Scientist: The target is the PsbP C-terminal domain-containing protein from a Kiritimatiellaceae bacterium.

Target sequence: MKWFRVATVGLLLVGCGEERVETYEVPKAKGAVEAPVKMLSAPMQLGFVADLPAGWSERPGQGMRIVSYAIEGTLIDLYAIKLGMGDLTSNVNRWRGQVDLPEASAEAIAAAAKPLMADGAPVQFVELFNEEADKGILAAIVDRSPMYWYFTAKGSVAELKTHSADIQRFINSIRFE

Starting binder: QKFRTPEEFLEHLERLVRKAKNKKEAKKVADRLVNFLESGGGQSPALKEIIRRILRALDERFPGAFPRAFFIQLYGFLR

The two are predicted to dock like this:
Amino acid sequence: MKWFRVATVGLLLVGCGEERVETYEVPKAKGAVEAPVKMLSAPMQLGFVADLPAGWSERPGQGMRIVSYAIEGTLIDLYAIKLGMGDLTSNVNRWRGQVDLPEASAEAIAAAAKPLMADGAPVQFVELFNEEADKGILAAIVDRSPMYWYFTAKGSVAELKTHSADIQRFINSIRFE
Amino acid sequence: QKFRTPEEFLEHLERLVRKAKNKKEAKKVADRLVNFLESGGGQSPALKEIIRRILRALDERFPGAFPRAFFIQLYGFLR
């Protein structure tokens, strides 16, 4: 119950704390999980395939989100987008703002990023946790020039820590078409 | 500051691009636009038109500050 509900998601956000200039009013969502469950055959239009961990369900994307995933028993909001801009420092500081963390230096961000691979493409994987606000983001930046693929999971700190290994395994299983 | 509608928020971003003094300020606006799109915003034709104005202003006022692929992809989404 004290478990949060804002996410995220739905948006929020917001400039940096020192110049708190604006916020969105985001209606409380019923969670990231959508009622309809989609069968597996549709993924061929995504531009990749991957091994879905147990308890995950694929959901249709919306807007810029190519695809979303529900993880059973959690409120994690996990999705993928493609974007033609992939600077690690800028994207990590953008995500830090989404979870109410101050900006970090490029050196700190580079030192904290964990290298992974997705179908031979290099991945930078980051974990961002605001323990006080109980908000976090796990994000994978997959460099597939000229586009970057971003796989982003937003949720409570405990849920993200519990599912981080499955999320990393999912990223490692990606095969681009 | 709180915005009552997505249109109000995007119009504020447009004003910030027009006031921006350098590419660092322009990049902050672009980040907020990306956050809005990432969360699912920008799907109605009216919102897409405001977003096109923001992108045009970024490109005209700060040429070379953003990769070409950034604009190509976002304009493609806005079609």
């Amino acid at each position: 119950m004290k478990w949060f509900r804002v996410a995220t998601v739905g948006l929020l956000l917001v400039g940096c704390g020192e110049e708190r200039v604006e916020t969105y009013e985001v209606p409380k969502a019923k969670g990231a999980v959508e009622a309809p469950v989609k069968m597996l055959s549709a993924p061929m239009q995504l531009g990749f395939v991957a091994d879905l961990p147990a308890g995950w369900s694929e959901r249709p994307g919306q807007g810029m989100r190519i695809v979303s995933y529900a993880i059973e028993g959690t409120l994690i909001d996990l999705y993928a987008i493609k974007l033609g801009m992939g600077d690690l420092t800028s994207n990590v500081n953008r995500w830090r703002g989404q979870v109410d963390l101050p900006e970090a230096s490029a050196e700190a961000i580079a030192a904290a990023a964990k290298p992974l691979m997705a179908d031979g493409a290099p991945v930078q994987f980051v974990e961002l946790f605001n323990e006080e606000a109980d908000k976090g983001i796990l994000a994978a930046i997959v460099d597939r020039s000229p586009m970057y693929w971003y796989f982003t999971a937003k949720g409570s700190v405990a849920e993200l820590k519990t599912h981080s290994a499955d999320i990393q395994r999912f990223i490692n299983s990606i095969r681009f078409e | 500051q709180k915005f009552r509608t997505p249109e109000e928020f995007l119009e504020h971003l447009e004003r910030l691009v027009r006031k921006a003094k350098n590419k660092k300020e322009a990049k902050k606006v672009a980040d907020r636009l990306v956050n809005f799109l990432e969360s699912g915003g920008g799907q109605s034709p009216a919102l897409k038109e405001i977003i096109r104005r923001i992108l045009r202003a970024l490109d005209e006022r700060f040429p070379g500050a953003f990769p070409r692929a950034f604009f190509i992809q976002l304009y493609g989404f806005l079609r």

All structures and binding effects discussed here are computed predictions, not measurements.

What does H12R do in the binder's first helix?

Colleague: His12 has no steady contact with the target, and predicted binding is essentially unchanged. Arg12 finds no partner either, although the pose shifts. The starting design remains the parent, the one that receives the next edit.

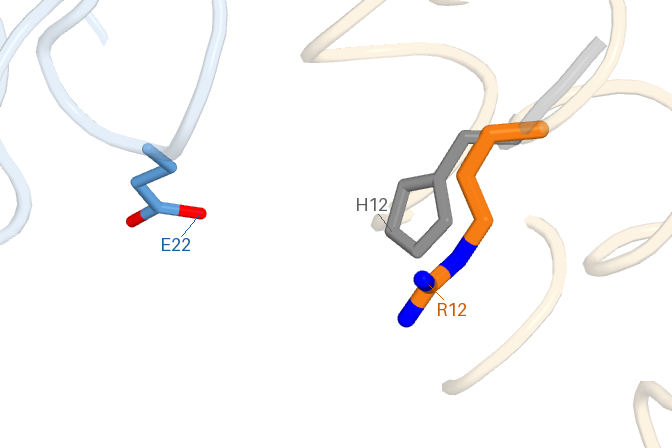
H12R near target Glu22, with the old side chain gray, the new one orange and the target residue blue. Dashes in these pictures mark polar contacts in a single prediction; the discussion ignores those that don't recur across predictions.

Scientist: What about V34L together with Q43E?

Colleague: Val34, in the binder's second helix, rests against target Leu83 and Arg94, while Gln43, in a loop, touches target Gly63. The pair is predicted to stabilize the complex, and this variant becomes the parent. In a shifted pose, Leu34 keeps the same partners, while Glu43 adds contact with target Gln62 and a hydrogen bond to the Gly63 backbone. Either edit could be responsible.

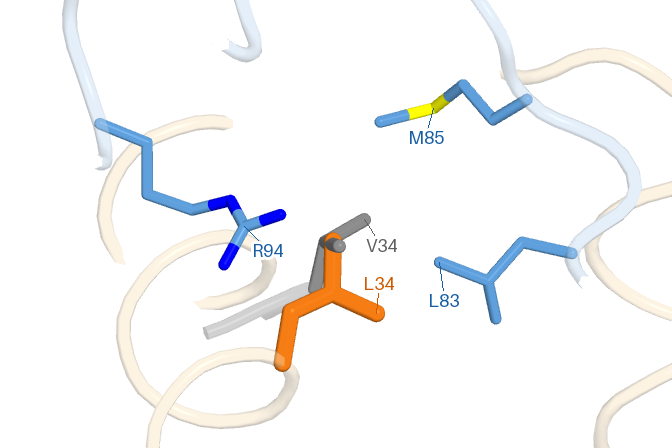
V34L with target Leu83, Met85 and Arg94.

Scientist: And an aromatic ring there, L34Y?

Colleague: Leu34 lies against target Leu83 and Arg94. With tyrosine the design is about as likely to bind, by the model, so leucine stays. The ring keeps both partners. Binder Glu38 gains polar contacts as the pose moves, but the fourth helix loses some packing, and these changes may cancel.

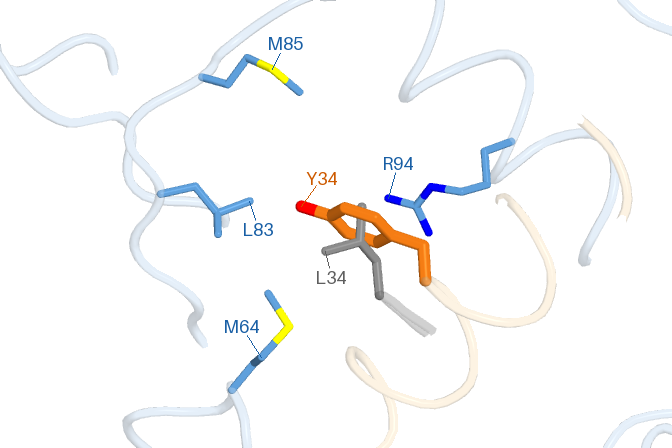
L34Y with target Met64, Leu83, Met85 and Arg94.

Scientist: How does S39W fare with E43Q?

Colleague: Ser39, in the second helix, only grazes target Arg65, while Glu43 holds the target loop at Gln62 and Gly63. This variant is a poorer predicted binder and is dropped. Trp39 merely brushes the target, and Gln43 loses the backbone hydrogen bond. The cost could come from the added bulk, the looser loop contact or both.

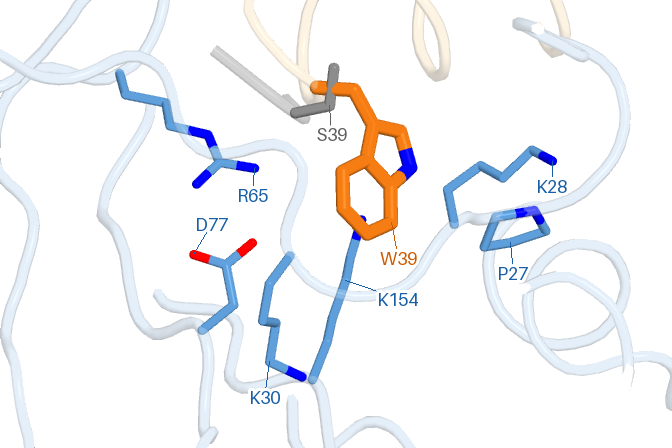
S39W with target residues including Pro27, Arg65, Asp77 and Lys154.

Scientist: What happens with E38L?

Colleague: Glu38, also in the second helix, forms a salt bridge with target Arg94, lies against Tyr79 and Ile81, and makes a backbone hydrogen bond to Arg65. Leucine is predicted to destabilize the complex greatly, so it is not kept. No reliable pose emerges, plausibly because a hydrocarbon cannot replace the carboxylate paired with Arg94.

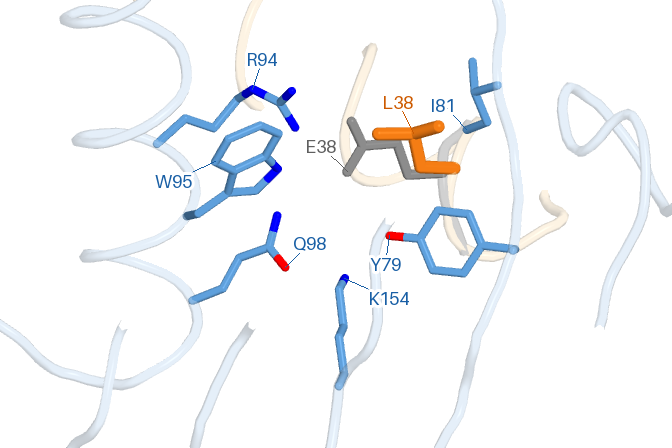
E38L laid onto the parent's pose, with target residues including Tyr79, Ile81 and Arg94.

Scientist: Suppose the binder takes L34K.

Colleague: That replaces the leucine touching target Leu83 and Arg94. The variant is far less likely to bind, by the model, and is discarded. Its placement is uncertain, but a positive charge probably sits badly beside a hydrophobic residue and an arginine.

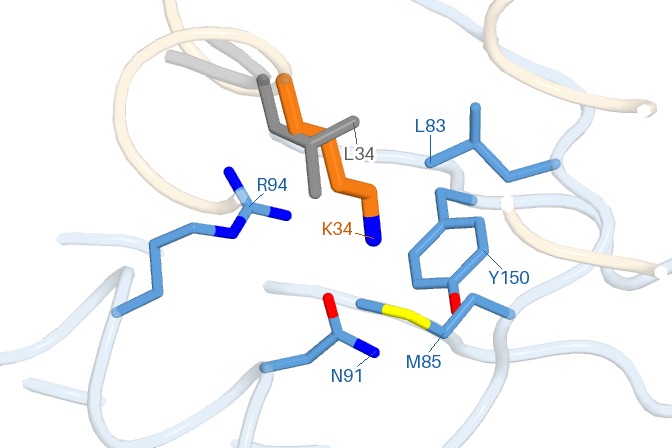
L34K laid onto the parent's pose, with target residues including Leu83, Met85 and Arg94.

Scientist: And S44F, in the binder's loop?

Colleague: Ser44 has no lasting target contact. Phenylalanine makes a much poorer predicted binder, so serine stays. There is no dependable pose, and the contacts do not explain the loss.

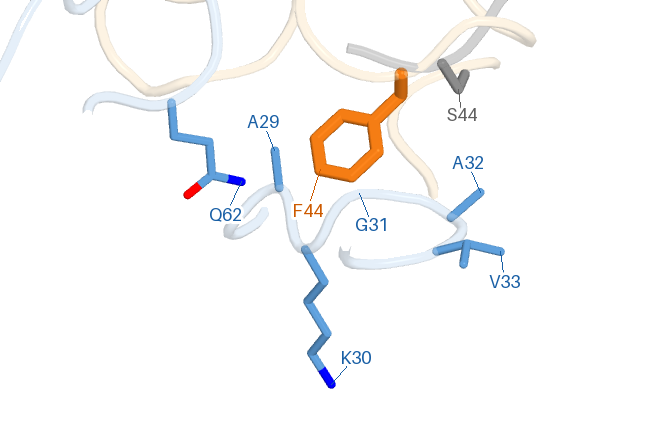
S44F laid onto the parent's pose, with target Ala29 through Val33 and Gln62.

Scientist: Next door, what does E43T do?

Colleague: Glu43 touches target Gln62 and Gly63 and hydrogen-bonds to the latter's backbone. Predicted stability holds level, and the parent stands. Thr43 only skims those residues, while binder Gln73 gains a hydrogen bond to the backbone of target Gly84. The glutamate's contacts therefore seem replaceable.

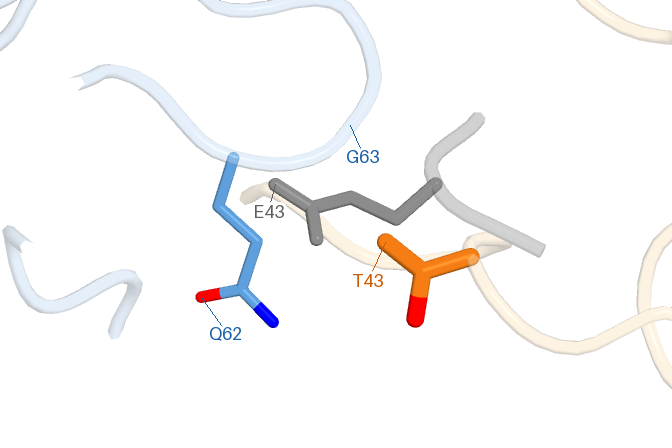
E43T with target Gln62 and Gly63.

Scientist: How about R32K in the second helix?

Colleague: In this parent, Arg32 has no steady target partner. The variant is a comparable predicted binder and is not adopted. Lys32 forms a salt bridge with target Glu22, but the pose shifts and binder Gln73 loses contact with target Lys82, perhaps offsetting it.

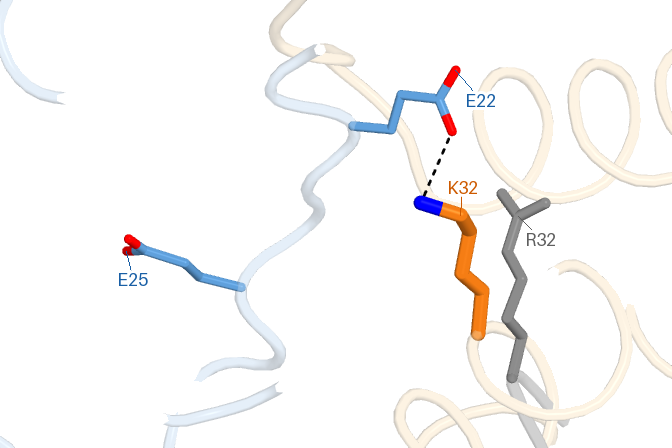
R32K with target Glu22 and Glu25.

Scientist: What comes of combining D31E and F70Y?

Colleague: Asp31, in the second helix, leans on target Arg94, and Phe70, in the fourth, on target Met85. Together the edits are predicted to destabilize the complex, and neither is carried forward. Both new residues keep those partners in a shifted pose, so the contacts identify neither a cause nor the edit responsible.

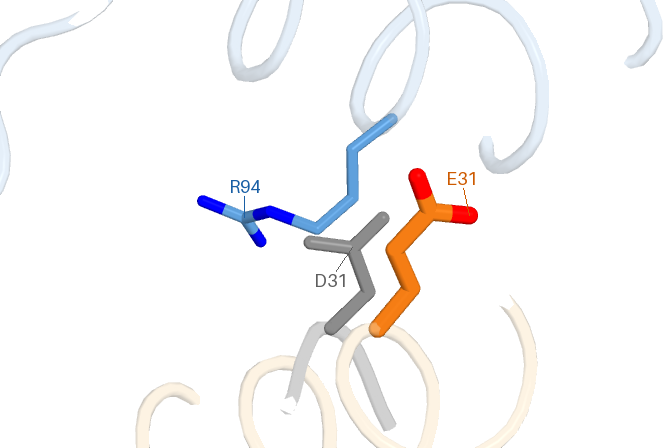
D31E with target Arg94.

Scientist: And N35S?

Colleague: Asn35, in the second helix, both touches and hydrogen-bonds to target Arg94 and Gln98. By the model, serine leaves the design much less likely to bind, so asparagine is retained. The pose moves, and Ser35 keeps only the bond to Gln98. It is probably too short to engage both residues of that target helix.

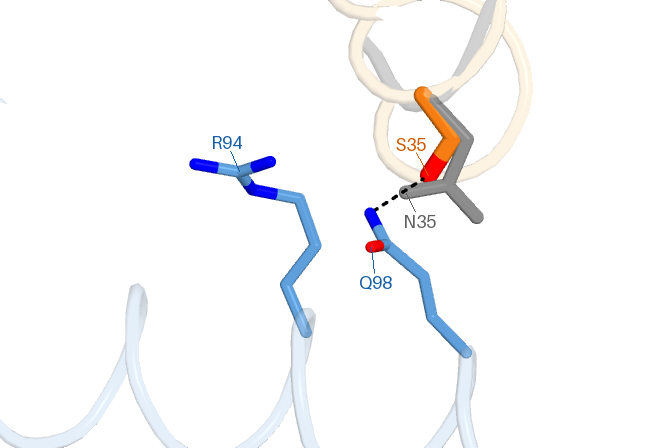
N35S with target Arg94 and Gln98, the old binder laid onto the new pose.

Scientist: What does L34I give?

Colleague: Leu34 still meets target Leu83 and Arg94. Isoleucine gives a better predicted binder, which becomes the parent. Its partners are the same, but the pose adjusts: binder Glu38 hydrogen-bonds to target Gln98, binder Ala69 reaches target Pro146, and the backbones of binder Phe70 and target Gly84 form a hydrogen bond. The different branching may let the surrounding interface settle more closely.

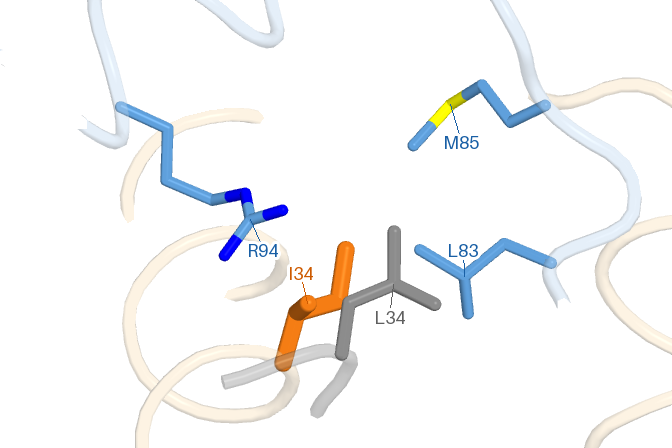
L34I with target Leu83, Met85 and Arg94.

Scientist: How does Q1T with N35P compare?

Colleague: Gln1, at the binder's tip, brushes target Val21 and Glu22, while Asn35 bonds to target Arg94 and Gln98. The pair is predicted to destabilize the complex severely and is set aside. Thr1 grazes target Thr23, and Pro35 loses both hydrogen bonds. Proline, which can also distort a helix, is the likelier cause given N35S, though this variant does not separate the edits.

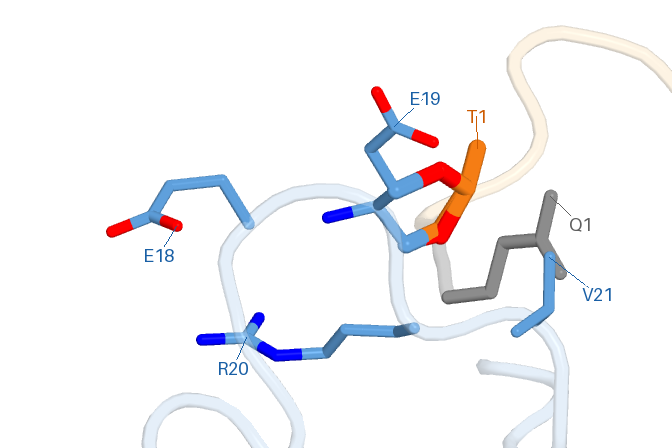
Q1T with target Glu18 through Val21, the old binder laid onto the new pose.

Scientist: And F3Y, in the same terminal loop?

Colleague: Phe3 rests on target Glu22. The modelled likelihood of binding hardly moves, and the parent stays. Tyr3 has no steady target contact, which suggests that this packing contributes little.

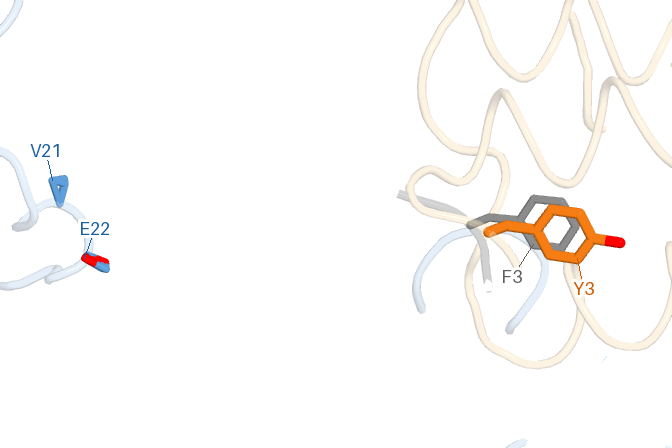
F3Y with target Val21 and Glu22.

Scientist: What about Q73S in the fourth helix?

Colleague: Gln73 lies against target Lys82 and Met147. The edit is predicted to stabilize the complex, making this variant the parent. Ser73 touches target Leu83 and Met147 and hydrogen-bonds to the Gly84 backbone. Binder Phe70 and Ile72 gain contacts with target Leu83 and Met147 respectively, and binder Glu38 adds a salt bridge to target Lys154. A smaller side chain may let the helix sit closer.

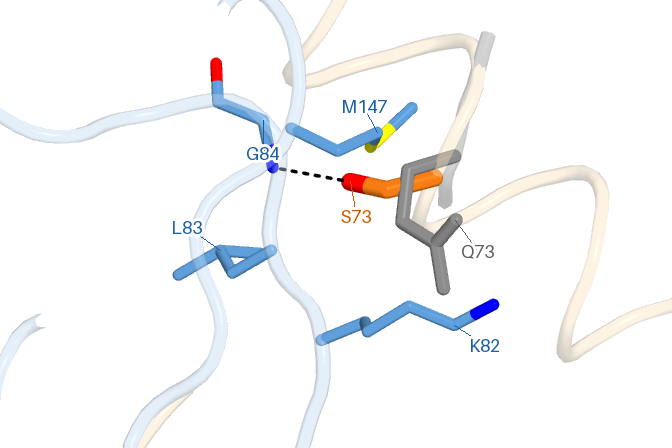
Q73S with target Lys82, Leu83, Gly84 and Met147.

Scientist: With that serine present, what does I34L do?

Colleague: Ile34 contacts target Leu83 and Arg94. The variant is a similar predicted binder, so isoleucine remains. Leu34 keeps both partners, though binder Ile72 loses target Met147. Isoleucine's earlier advantage apparently depends on the rest of the interface.

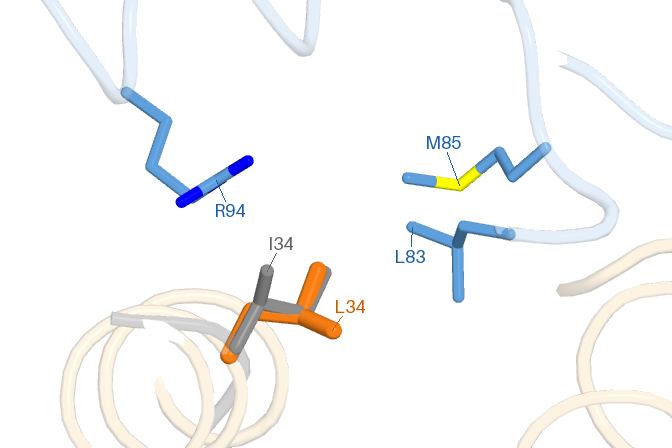
I34L with target Leu83, Met85 and Arg94.

Scientist: And E38H?

Colleague: Glu38 now forms salt bridges with target Arg94 and Lys154 and hydrogen bonds with Tyr79 and Gln98, besides its packing and its backbone bond to Arg65. Histidine yields a far poorer predicted binder and is rejected. In a shifted pose, it retains only the Arg65 bond and contact with target Ile81. As with leucine, losing the carboxylate is the likely reason.

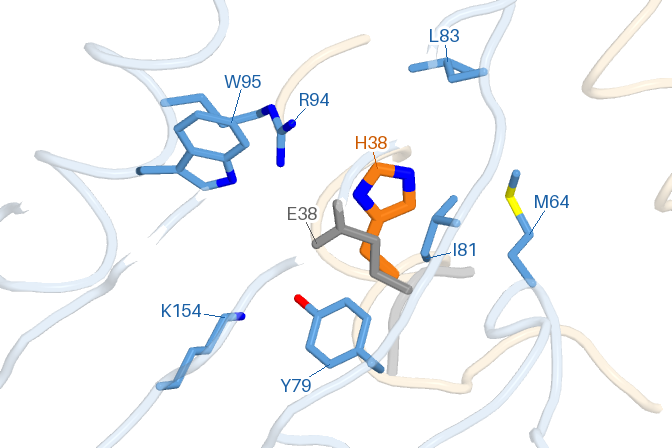
E38H with target residues including Tyr79, Ile81, Arg94 and Lys154.

Scientist: Which design comes out best overall?

Colleague: The one carrying V34I, Q43E and Q73S relative to the start. It is a far better predicted binder than the starting design, with a confidently modelled interface.

Final binder: QKFRTPEEFLEHLERLVRKAKNKKEAKKVADRLINFLESGGGESPALKEIIRRILRALDERFPGAFPRAFFISLYGFLR

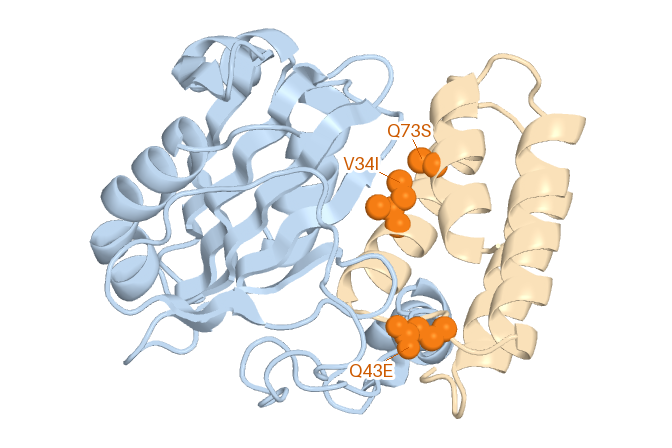
The whole final complex, with the target pale blue, the binder pale orange and the side chains that differ from the start as orange spheres.

Scientist: So what does this target want from a binder?

Colleague: The predictions favor a polar anchor on the binder's second helix: glutamate at 38 to pair with target Arg94 and Lys154, and asparagine at 35 to bridge target Arg94 and Gln98. Beside them, position 34 suits an uncharged, largely hydrophobic side chain against target Leu83, such as isoleucine or leucine.

On the fourth helix, they favor a small hydrogen-bonding residue, serine, at 73, facing the backbone of target Gly84. Around it, binder Phe70, Ile72, Leu74 and Phe77 cover target Met64, Leu83, Met85 and Met147, though their individual contributions are untested. Binder position 43 accepts glutamate or threonine.

The predictions argue against removing the charge at binder position 38, shortening Asn35, or placing lysine at 34 or phenylalanine at 44. They also disfavor the pairs S39W with E43Q, D31E with F70Y, and Q1T with N35P.